# Antibody variants against a DsbD N-terminal domain-containing protein

The target was the thiol:disulfide interchange protein DsbD N-terminal domain-containing protein from Polyangiaceae.

Target sequence: MNHAPSHWNRLSPLALAALTLAAAAGCTPSEAATPPAAEAESAAAPAKGPKVDTETYVMEMKPTKKYKAGQEDTVEVTLIPKAPYHINDKYPIKFKPTDPAPDGIKYTKAVLKKEDGAVDDKKAVFKVPFVAAKAGQAKVSGVLYMSVCSDANCIMDKQELEANVDVE

Starting antibody Fv, with heavy and light chains each numbered sequentially: VH: EVQLVESGAEVKKPGSSVKVSCKASGGTFSKGDISWVRQAPGQGLEWMGRINLYDGKTRYAQKFQGRVTITADESTSTAYMELSSLRSEDTAVYYCARGPPGDWFIRLAYWGQGTTVTVSS VL: QSALTQPASVSGSLGQSVTISCTGTSSNIGADFPVSWYQQHPGKAPNLMIYDDTRASGVSNRFSGSKSGNTASLTISGLQAEDEADYYCSSLDIETDTVFGGGTKLTVL

Backbone model:
Amino acid sequence: MNHAPSHWNRLSPLALAALTLAAAAGCTPSEAATPPAAEAESAAAPAKGPKVDTETYVMEMKPTKKYKAGQEDTVEVTLIPKAPYHINDKYPIKFKPTDPAPDGIKYTKAVLKKEDGAVDDKKAVFKVPFVAAKAGQAKVSGVLYMSVCSDANCIMDKQELEANVDVE
Amino acid sequence: EVQLVESGAEVKKPGSSVKVSCKASGGTFSKGDISWVRQAPGQGLEWMGRINLYDGKTRYAQKFQGRVTITADESTSTAYMELSSLRSEDTAVYYCARGPPGDWFIRLAYWGQGTTVTVSS
Amino acid sequence: QSALTQPASVSGSLGQSVTISCTGTSSNIGADFPVSWYQQHPGKAPNLMIYDDTRASGVSNRFSGSKSGNTASLTISGLQAEDEADYYCSSLDIETDTVFGGGTKLTVL
Repeated sequence: MNHAPSHWNRLSPLALAALTLAAAAGCTPSEAATPPAAEAESAAAPAKGPKVDTETYVMEMKPTKKYKAGQEDTVEVTLIPKAPYHINDKYPIKFKPTDPAPDGIKYTKAVLKKEDGAVDDKKAVFKVPFVAAKAGQAKVSGVLYMSVCSDANCIMDKQELEANVDVE
Repeated sequence: EVQLVESGAEVKKPGSSVKVSCKASGGTFSKGDISWVRQAPGQGLEWMGRINLYDGKTRYAQKFQGRVTITADESTSTAYMELSSLRSEDTAVYYCARGPPGDWFIRLAYWGQGTTVTVSS
Repeated sequence: QSALTQPASVSGSLGQSVTISCTGTSSNIGADFPVSWYQQHPGKAPNLMIYDDTRASGVSNRFSGSKSGNTASLTISGLQAEDEADYYCSSLDIETDTVFGGGTKLTVL
């Protein structure tokens, strides 16, 4: 229902980045001396989106519902290898929620390990617990550490995932 | 029967660079990683970095970031480690190592014989 | 310092057992990454003995590995003179990739 999420009061990502503006593109000279290094862009590191699609696997973070403020619930993280790759059963796959958590989000498990998920050679699924403090939109994020193998090679990767969740 | 044979000992002046080679045989070169580990006299093992031989991606220990470059040449089955801006504390034996073919990098089953690099003024 | 902590030395008599500890943190051993153990005789390259709880090819069943929480252990039973060497543990750290312990000198009495 509702919910519109029309309450994306969440500022667009642009709020995370300082406005780059108008730095005059220059031309000549030196002036470089007038660098508008004016802003300290903190590491609003570019968060990856909710989905990472590579030549060898797809991983995704998906909200499963509209969440309730103050109530612990889960967001789903999946990893699906692309043929001929399979999940490497000798690698201790894990998902680490962002630490420290952003304001308004609490993660109740610091690391989800293989036994915390449903993992076989074709798919891994983690249900990541969190609590959102307030109604509105919030971001849930973390890093999935994983390995997939074919007969030719093994790939070990880590990928940051971030999803917007709607909280009521 | 994977074998790793490293280049010979080197004596270098401070501020210069060294490039150690590691020739692999006895397996499929591109299956897995090659890691570089050094050992200063009387000291322990210190991981420097690794390269994935299938896709060429590297990871470096923070201590060496900016000074170490690990590369590989599949046509010669040889990996290289180059360390720049050498100082006396870089005096050490430098090892290359790797896991079994198709395995992942943390199980270092095969080691080169080591290359002694001496940095002296 | 080393990311994994080992005692600097241990000793045992011929025929006895010793255990060498390797203590890490929740970002490496405590995150359930496998632990490798290497034996190094003077002047030689390290030799893989144990990967997690599995012995490397050709390694005597006198060597065994285990881990619990943040600590891994290498146990050597039936000590022989040839076991006198330096021993290193290694694991993966979630932030810093491969890490080694500082090494343990085993003396066989």

Every structure and outcome here came from a computational prediction of the interface, and none was measured in a laboratory.

## The heavy-chain loops and the light-chain rim

Trial 1, heavy K31P/light D53T, left predicted affinity about the same, and the starting design remained the parent, the design on which further edits were made. Heavy Lys31 had rested against target Ala152, and in a shifted pose the proline met both Ala152 and Asn153. Light position 53 had no consistent partner before or after. The contact with this small target alanine seemed not to need a positive charge.

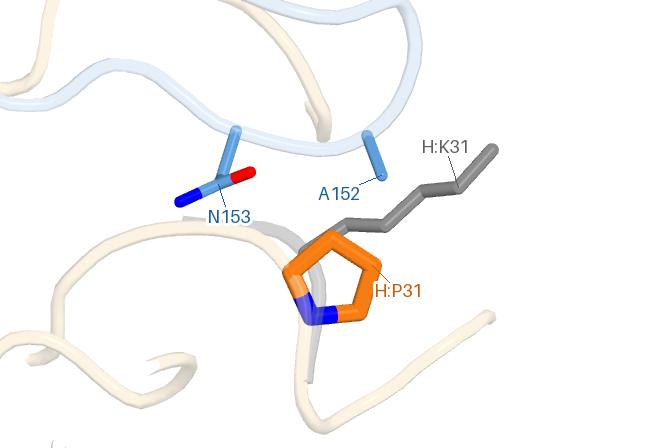
Heavy K31P beside target Ala152 and Asn153, with the old side chain in gray overlaid on the new pose, the new one in orange and target residues in blue. Only one of the repeated predictions is pictured each time, with dashes for its possible hydrogen bonds; the description keeps to bonds found in a majority of the models.

In trial 2, heavy R50F/light E95L, the modelled interaction got weaker. Heavy Arg50 had grazed target Met156, while light Glu95 had formed a salt bridge with target Lys96. The variant could not be placed reliably. Leucine cannot pair with a charged lysine as glutamate does, which offered one explanation, but either edit could have contributed.

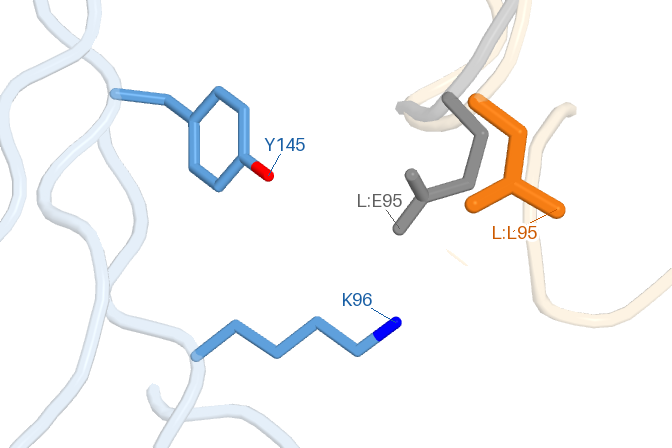
Light E95L overlaid on the parent's pose, with target Lys96 and Tyr145.

Heavy D55N, in trial 3, made no clear difference to predicted affinity and was not kept. The aspartate had lacked a regular partner, whereas the neutral asparagine brushed target Asn153 and Ile155. The pose shifted, and light Ala31 gained a backbone hydrogen bond to target Lys94. These additions brought no evident advantage in this parent.

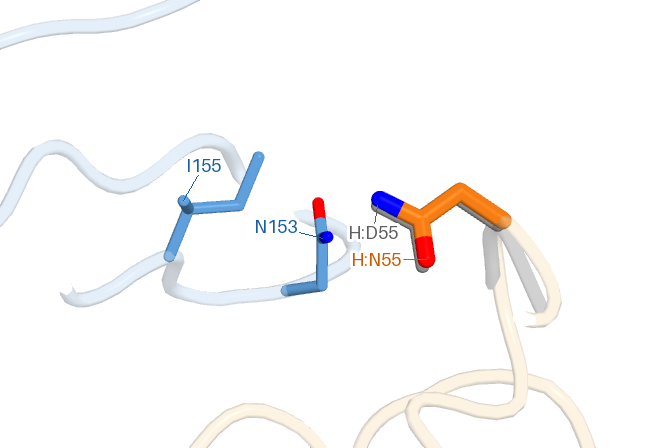
Heavy D55N near target Asn153 and Ile155, with the parent overlaid on the new pose.

Trial 4 made heavy Y54F, and the modelled interaction held about level. Both rings lay against target Asn153, although the pose moved. Since phenylalanine is tyrosine without its hydroxyl, that group appeared to add little here.

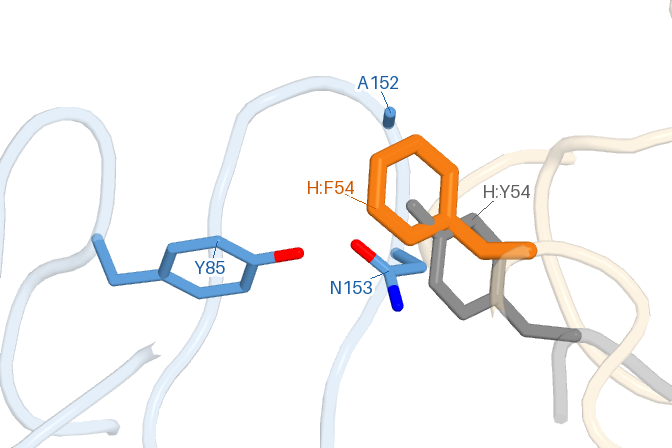
Heavy Y54F with target Tyr85, Ala152 and Asn153.

With heavy W104Y/light D32W, the design in trial 5 was expected to be a much weaker binder. Heavy Trp104, in CDR-H3, had nestled against target Lys90, Tyr91 and Met156, and light Asp32 had just reached target Pro92. No dependable pose emerged for the variant. The smaller tyrosine may have covered that broad patch poorly, or the new light-chain tryptophan may have crowded it; the trial did not separate the two.

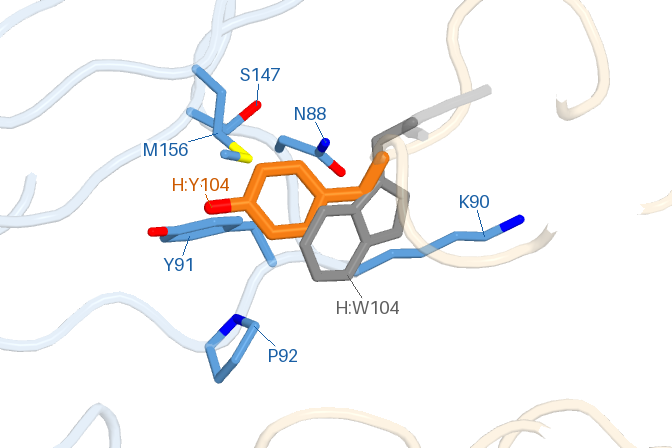
Heavy W104Y overlaid on the parent's pose, among target residues including Lys90, Tyr91, Pro92 and Met156.

Trial 6, heavy Y54W/light L92P, gave much the same predicted affinity, so the parent stayed. In a shifted pose, heavy Trp54 leaned on target Asn153 as the tyrosine had. Light Leu92 had contacted target Met156, but the proline had no lasting partner. Heavy position 54 thus appeared to accept several aromatic rings. The leucine contact was either dispensable or offset by the other edit.

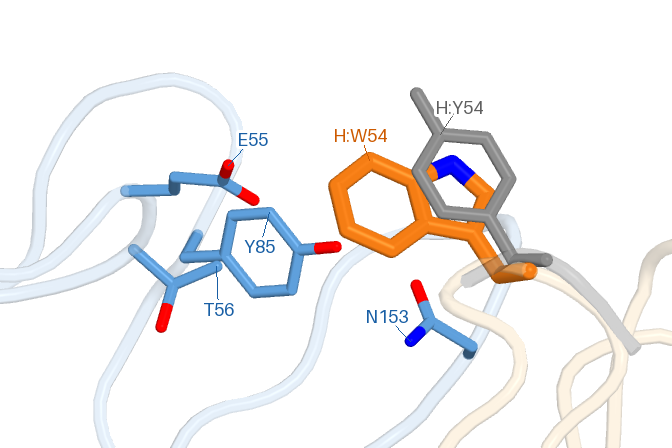
Heavy Y54W with target Glu55, Thr56, Tyr85 and Asn153, the parent overlaid on the new pose.

## Around target Cys154, Lys90 and Lys94

Heavy N52K lowered predicted affinity in trial 7. Heavy Asn52, in CDR-H2, had made glancing contact with target Cys154, and the lysine variant's placement was uncertain. A long, positively charged side chain plausibly fitted poorly beside this target strand, though length and charge could not be told apart.

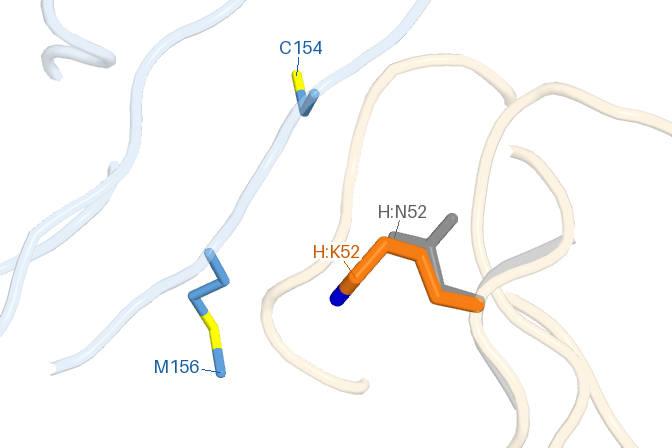
Heavy N52K overlaid on the parent's pose, near target Cys154 and Met156.

Trial 8 introduced heavy R107E, and the modelled interaction became far weaker. Heavy Arg107 had made no persistent contact with the target, and the variant had no trustworthy pose, so contacts did not explain the loss. One possibility was that reversing the charge disturbed CDR-H3, the loop that presented heavy Trp104 and Phe105.

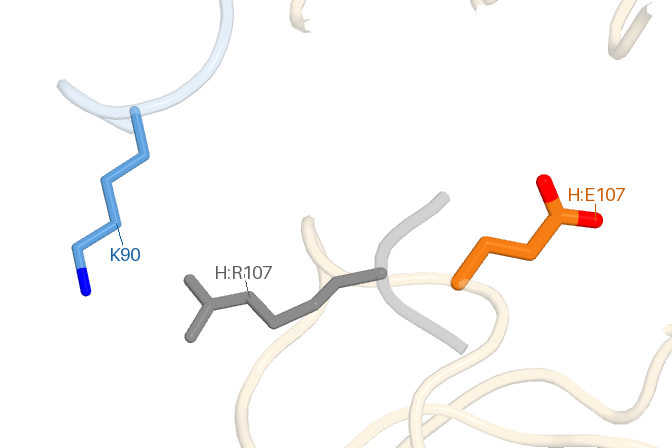
Heavy R107E overlaid on the parent's pose, with target Lys90.

Trial 9 introduced heavy N52D/light A31D, and predicted affinity was much higher, making this variant the parent. Where heavy Asn52 had only skimmed target Cys154, the aspartate sat against target Asn153 and hydrogen-bonded to it. Light Ala31 had scarcely reached target Lys94, but light Asp31 lay along it and formed a salt bridge. The pose shifted, and heavy Trp104 gained contact with target Cys154.

Both edits made chemical sense, since a short carboxylate can accept a hydrogen bond from asparagine or pair with the positive end of lysine. Because they came together, neither could be given the credit alone.

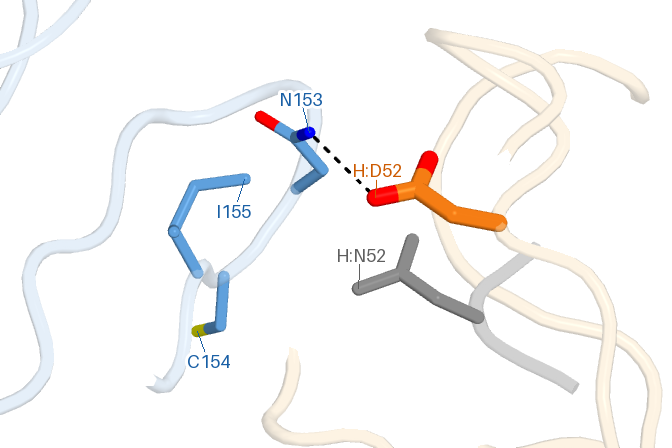
Heavy N52D with target Asn153, Cys154 and Ile155.

## CDR-H2 and the target strand at Asn153

In trial 10, heavy I51L/D52Y weakened the modelled interaction relative to the new parent. Neither residue at heavy position 51 engaged the target consistently. Heavy Tyr52 lay against target Ile155 in a different pose, and the aspartate's hydrogen bond and close contact with target Asn153 were gone. Together with the earlier lysine, this suggested that position 52 suited a short side chain, although the leucine may also have mattered.

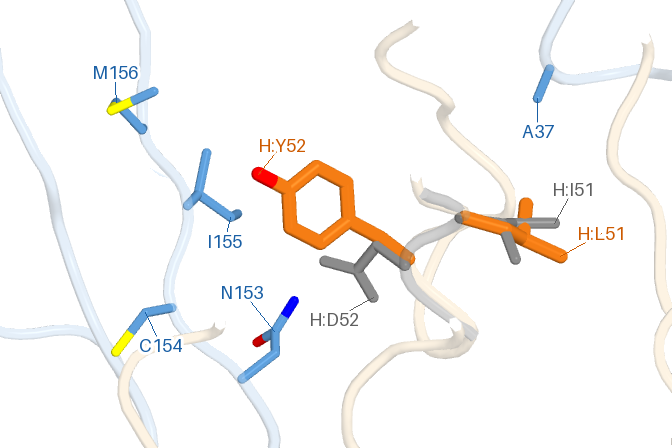
Heavy I51L/D52Y with target residues including Asn153, Cys154 and Ile155, the parent overlaid on the new pose.

Heavy I51W, alone in trial 11, produced what was expected to be a far weaker binder. Like the isoleucine, the tryptophan had no stable target partner. As the pose shifted, heavy Lys57 gained a salt bridge with target Asp157 and heavy Gly102 a backbone-to-backbone hydrogen bond with target Ala152, while light Asp31 lost its snug fit against target Lys94. New polar contacts were therefore no guarantee of improvement. The bulky ring may have distorted the antibody's own packing beneath CDR-H2.

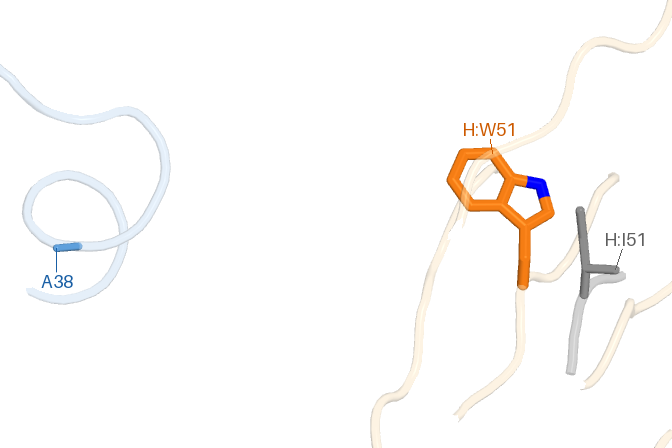
Heavy I51W with target Ala38.

Trial 12 combined heavy I51Q/light D31P, and predicted affinity fell sharply. In the parent, heavy Ile51 had no regular target contact, while light Asp31 held target Lys94 through close contact and a salt bridge. The variant could not be positioned with confidence. Proline could not supply that charge pair and would restrict the loop's backbone, while a polar glutamine may have replaced isoleucine poorly within the fold. Either could have accounted for the loss.

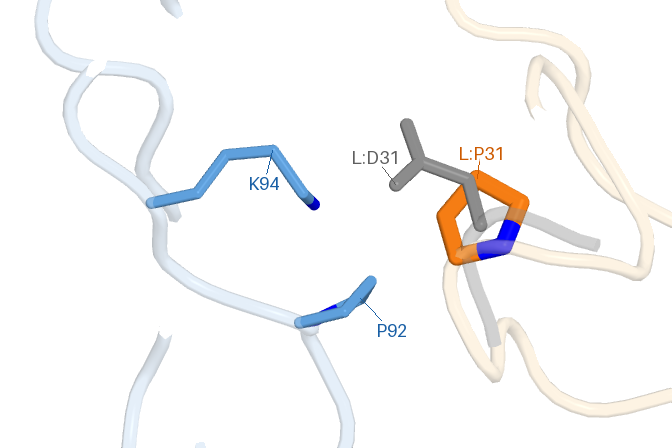
Light D31P overlaid on the parent's pose, with target Pro92 and Lys94.

Trial 13 repeated heavy D55N, and the modelled interaction got stronger, so the edit was carried forward. Aspartate and asparagine both made only marginal contact with target Asn153 and Ile155, and although the pose shifted, the contacts gave no clear reason for the gain. The same edit had been neutral in trial 3. With an aspartate now at heavy position 52, removing a second negative charge from the loop may have eased repulsion. The value of an edit could evidently depend on its parent.

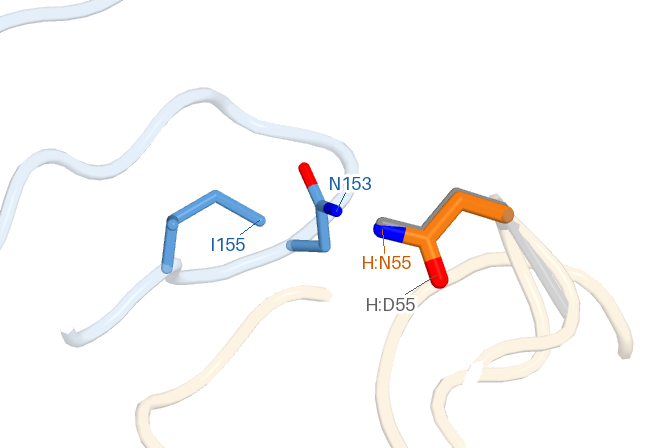
Heavy D55N beside target Asn153 and Ile155.

## The light chain near target Lys90

Light Y51D, a framework edit in trial 14, left predicted affinity essentially unchanged and was not retained. The tyrosine had grazed target Lys90, and in the shifted pose the shorter aspartate found no steady partner. Placing an acid in the general vicinity of a lysine was not enough to create a salt bridge.

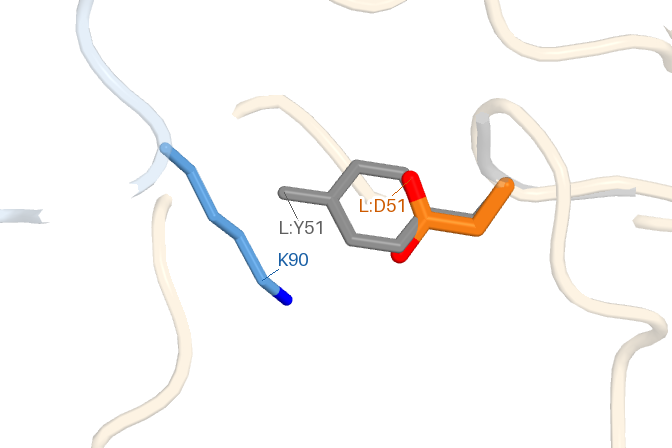
Light Y51D and target Lys90, with the parent overlaid on the new pose.

After light T54K in trial 15, the design was expected to bind about as well as the parent, which stayed in place. The threonine had no consistent target contact, whereas the lysine came near the like-charged target Lys90 as the pose moved. Any repulsion seemed small, perhaps because flexible lysines at the edge of an interface can turn toward water.

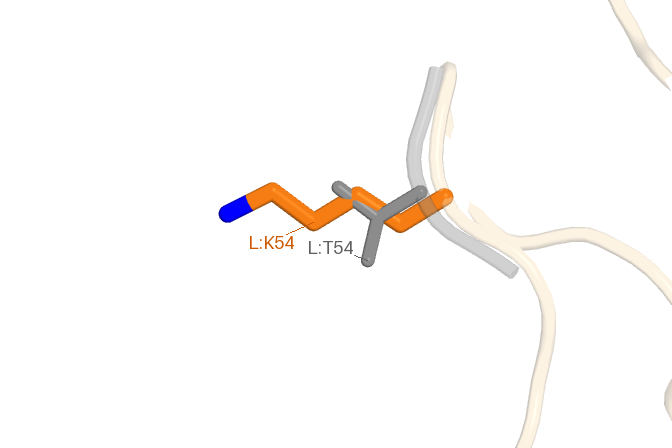
Light T54K, with no target residue close enough to be drawn.

## The heavy chain near target Met156

Trial 16, heavy R59L, had little effect on the modelled interaction and was not carried forward. Heavy Arg59 had brushed target Met156, and the leucine lost even that in a shifted pose. So faint a contact apparently contributed little.

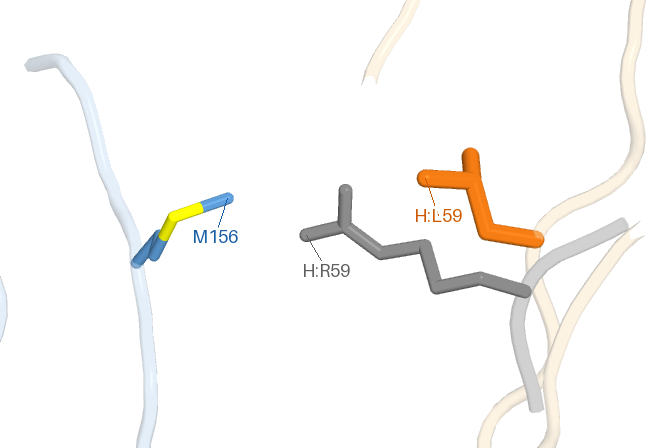
Heavy R59L with target Met156.

With heavy F105Y in trial 17, predicted affinity was lower. Both rings pressed against target Met156, though the pose shifted, so no lost partner explained the result. The added hydroxyl may have been awkward to accommodate near the nonpolar methionine. Phenylalanine and tyrosine had been interchangeable at heavy position 54, beside a polar asparagine, but were not so here.

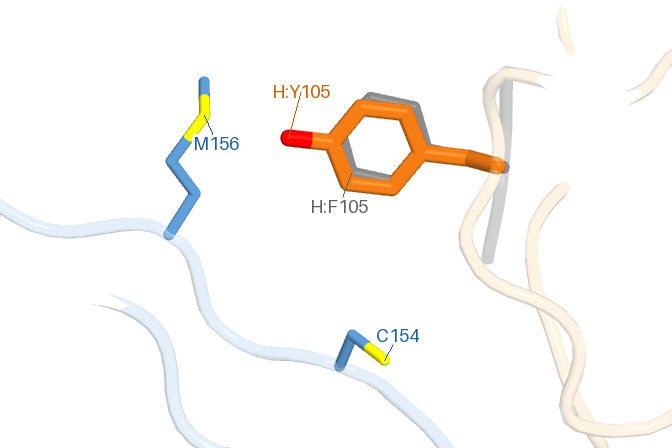
Heavy F105Y with target Cys154 and Met156, the parent overlaid on the new pose.

## The interface as a whole

The best design was that of trial 13, carrying heavy N52D/D55N and light A31D. It was expected to be a much stronger binder than the starting design, and its interface was predicted with confidence.

Final sequence: VH: EVQLVESGAEVKKPGSSVKVSCKASGGTFSKGDISWVRQAPGQGLEWMGRIDLYNGKTRYAQKFQGRVTITADESTSTAYMELSSLRSEDTAVYYCARGPPGDWFIRLAYWGQGTTVTVSS VL: QSALTQPASVSGSLGQSVTISCTGTSSNIGDDFPVSWYQQHPGKAPNLMIYDDTRASGVSNRFSGSKSGNTASLTISGLQAEDEADYYCSSLDIETDTVFGGGTKLTVL

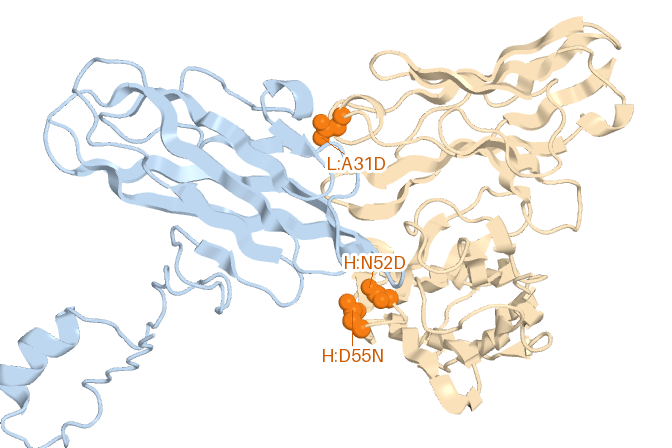
The whole final complex, with the target in pale blue, the binder in pale orange and side chains that differ from the start as orange spheres.

The predictions favored aromatic and nonpolar side chains over the target's Tyr91 loop and nearby strands. Heavy Trp104 covered target Lys90, Tyr91 and Cys154, and heavy Phe105 met target Met156, as did the possibly dispensable light Leu92. Light Phe33 lay against target Tyr91 and Pro92, and light Ile94 against target Lys94 and Tyr145, though neither was varied.

Around these, the predictions favored acids with definite partners: heavy Asp52 for target Asn153 and light Asp31 for target Lys94, a benefit seen only as a pair. Light Glu95 also formed a salt bridge, with target Lys158 in the final design instead of Lys96. With the two aspartates present, neutral asparagine was preferred at heavy position 55. Target Ala152 was held by heavy Lys31, the backbone of heavy Gly32 and heavy Tyr54, where other aromatic rings were tolerated.

The predictions disfavored lysine at heavy position 52, a hydroxyl on heavy Phe105, and combinations that removed heavy Asp52, heavy Trp104, light Asp31 or light Glu95. They also favored keeping heavy Ile51 and Arg107, where added bulk and reversed charge, respectively, were very costly even though neither residue steadily touched the target.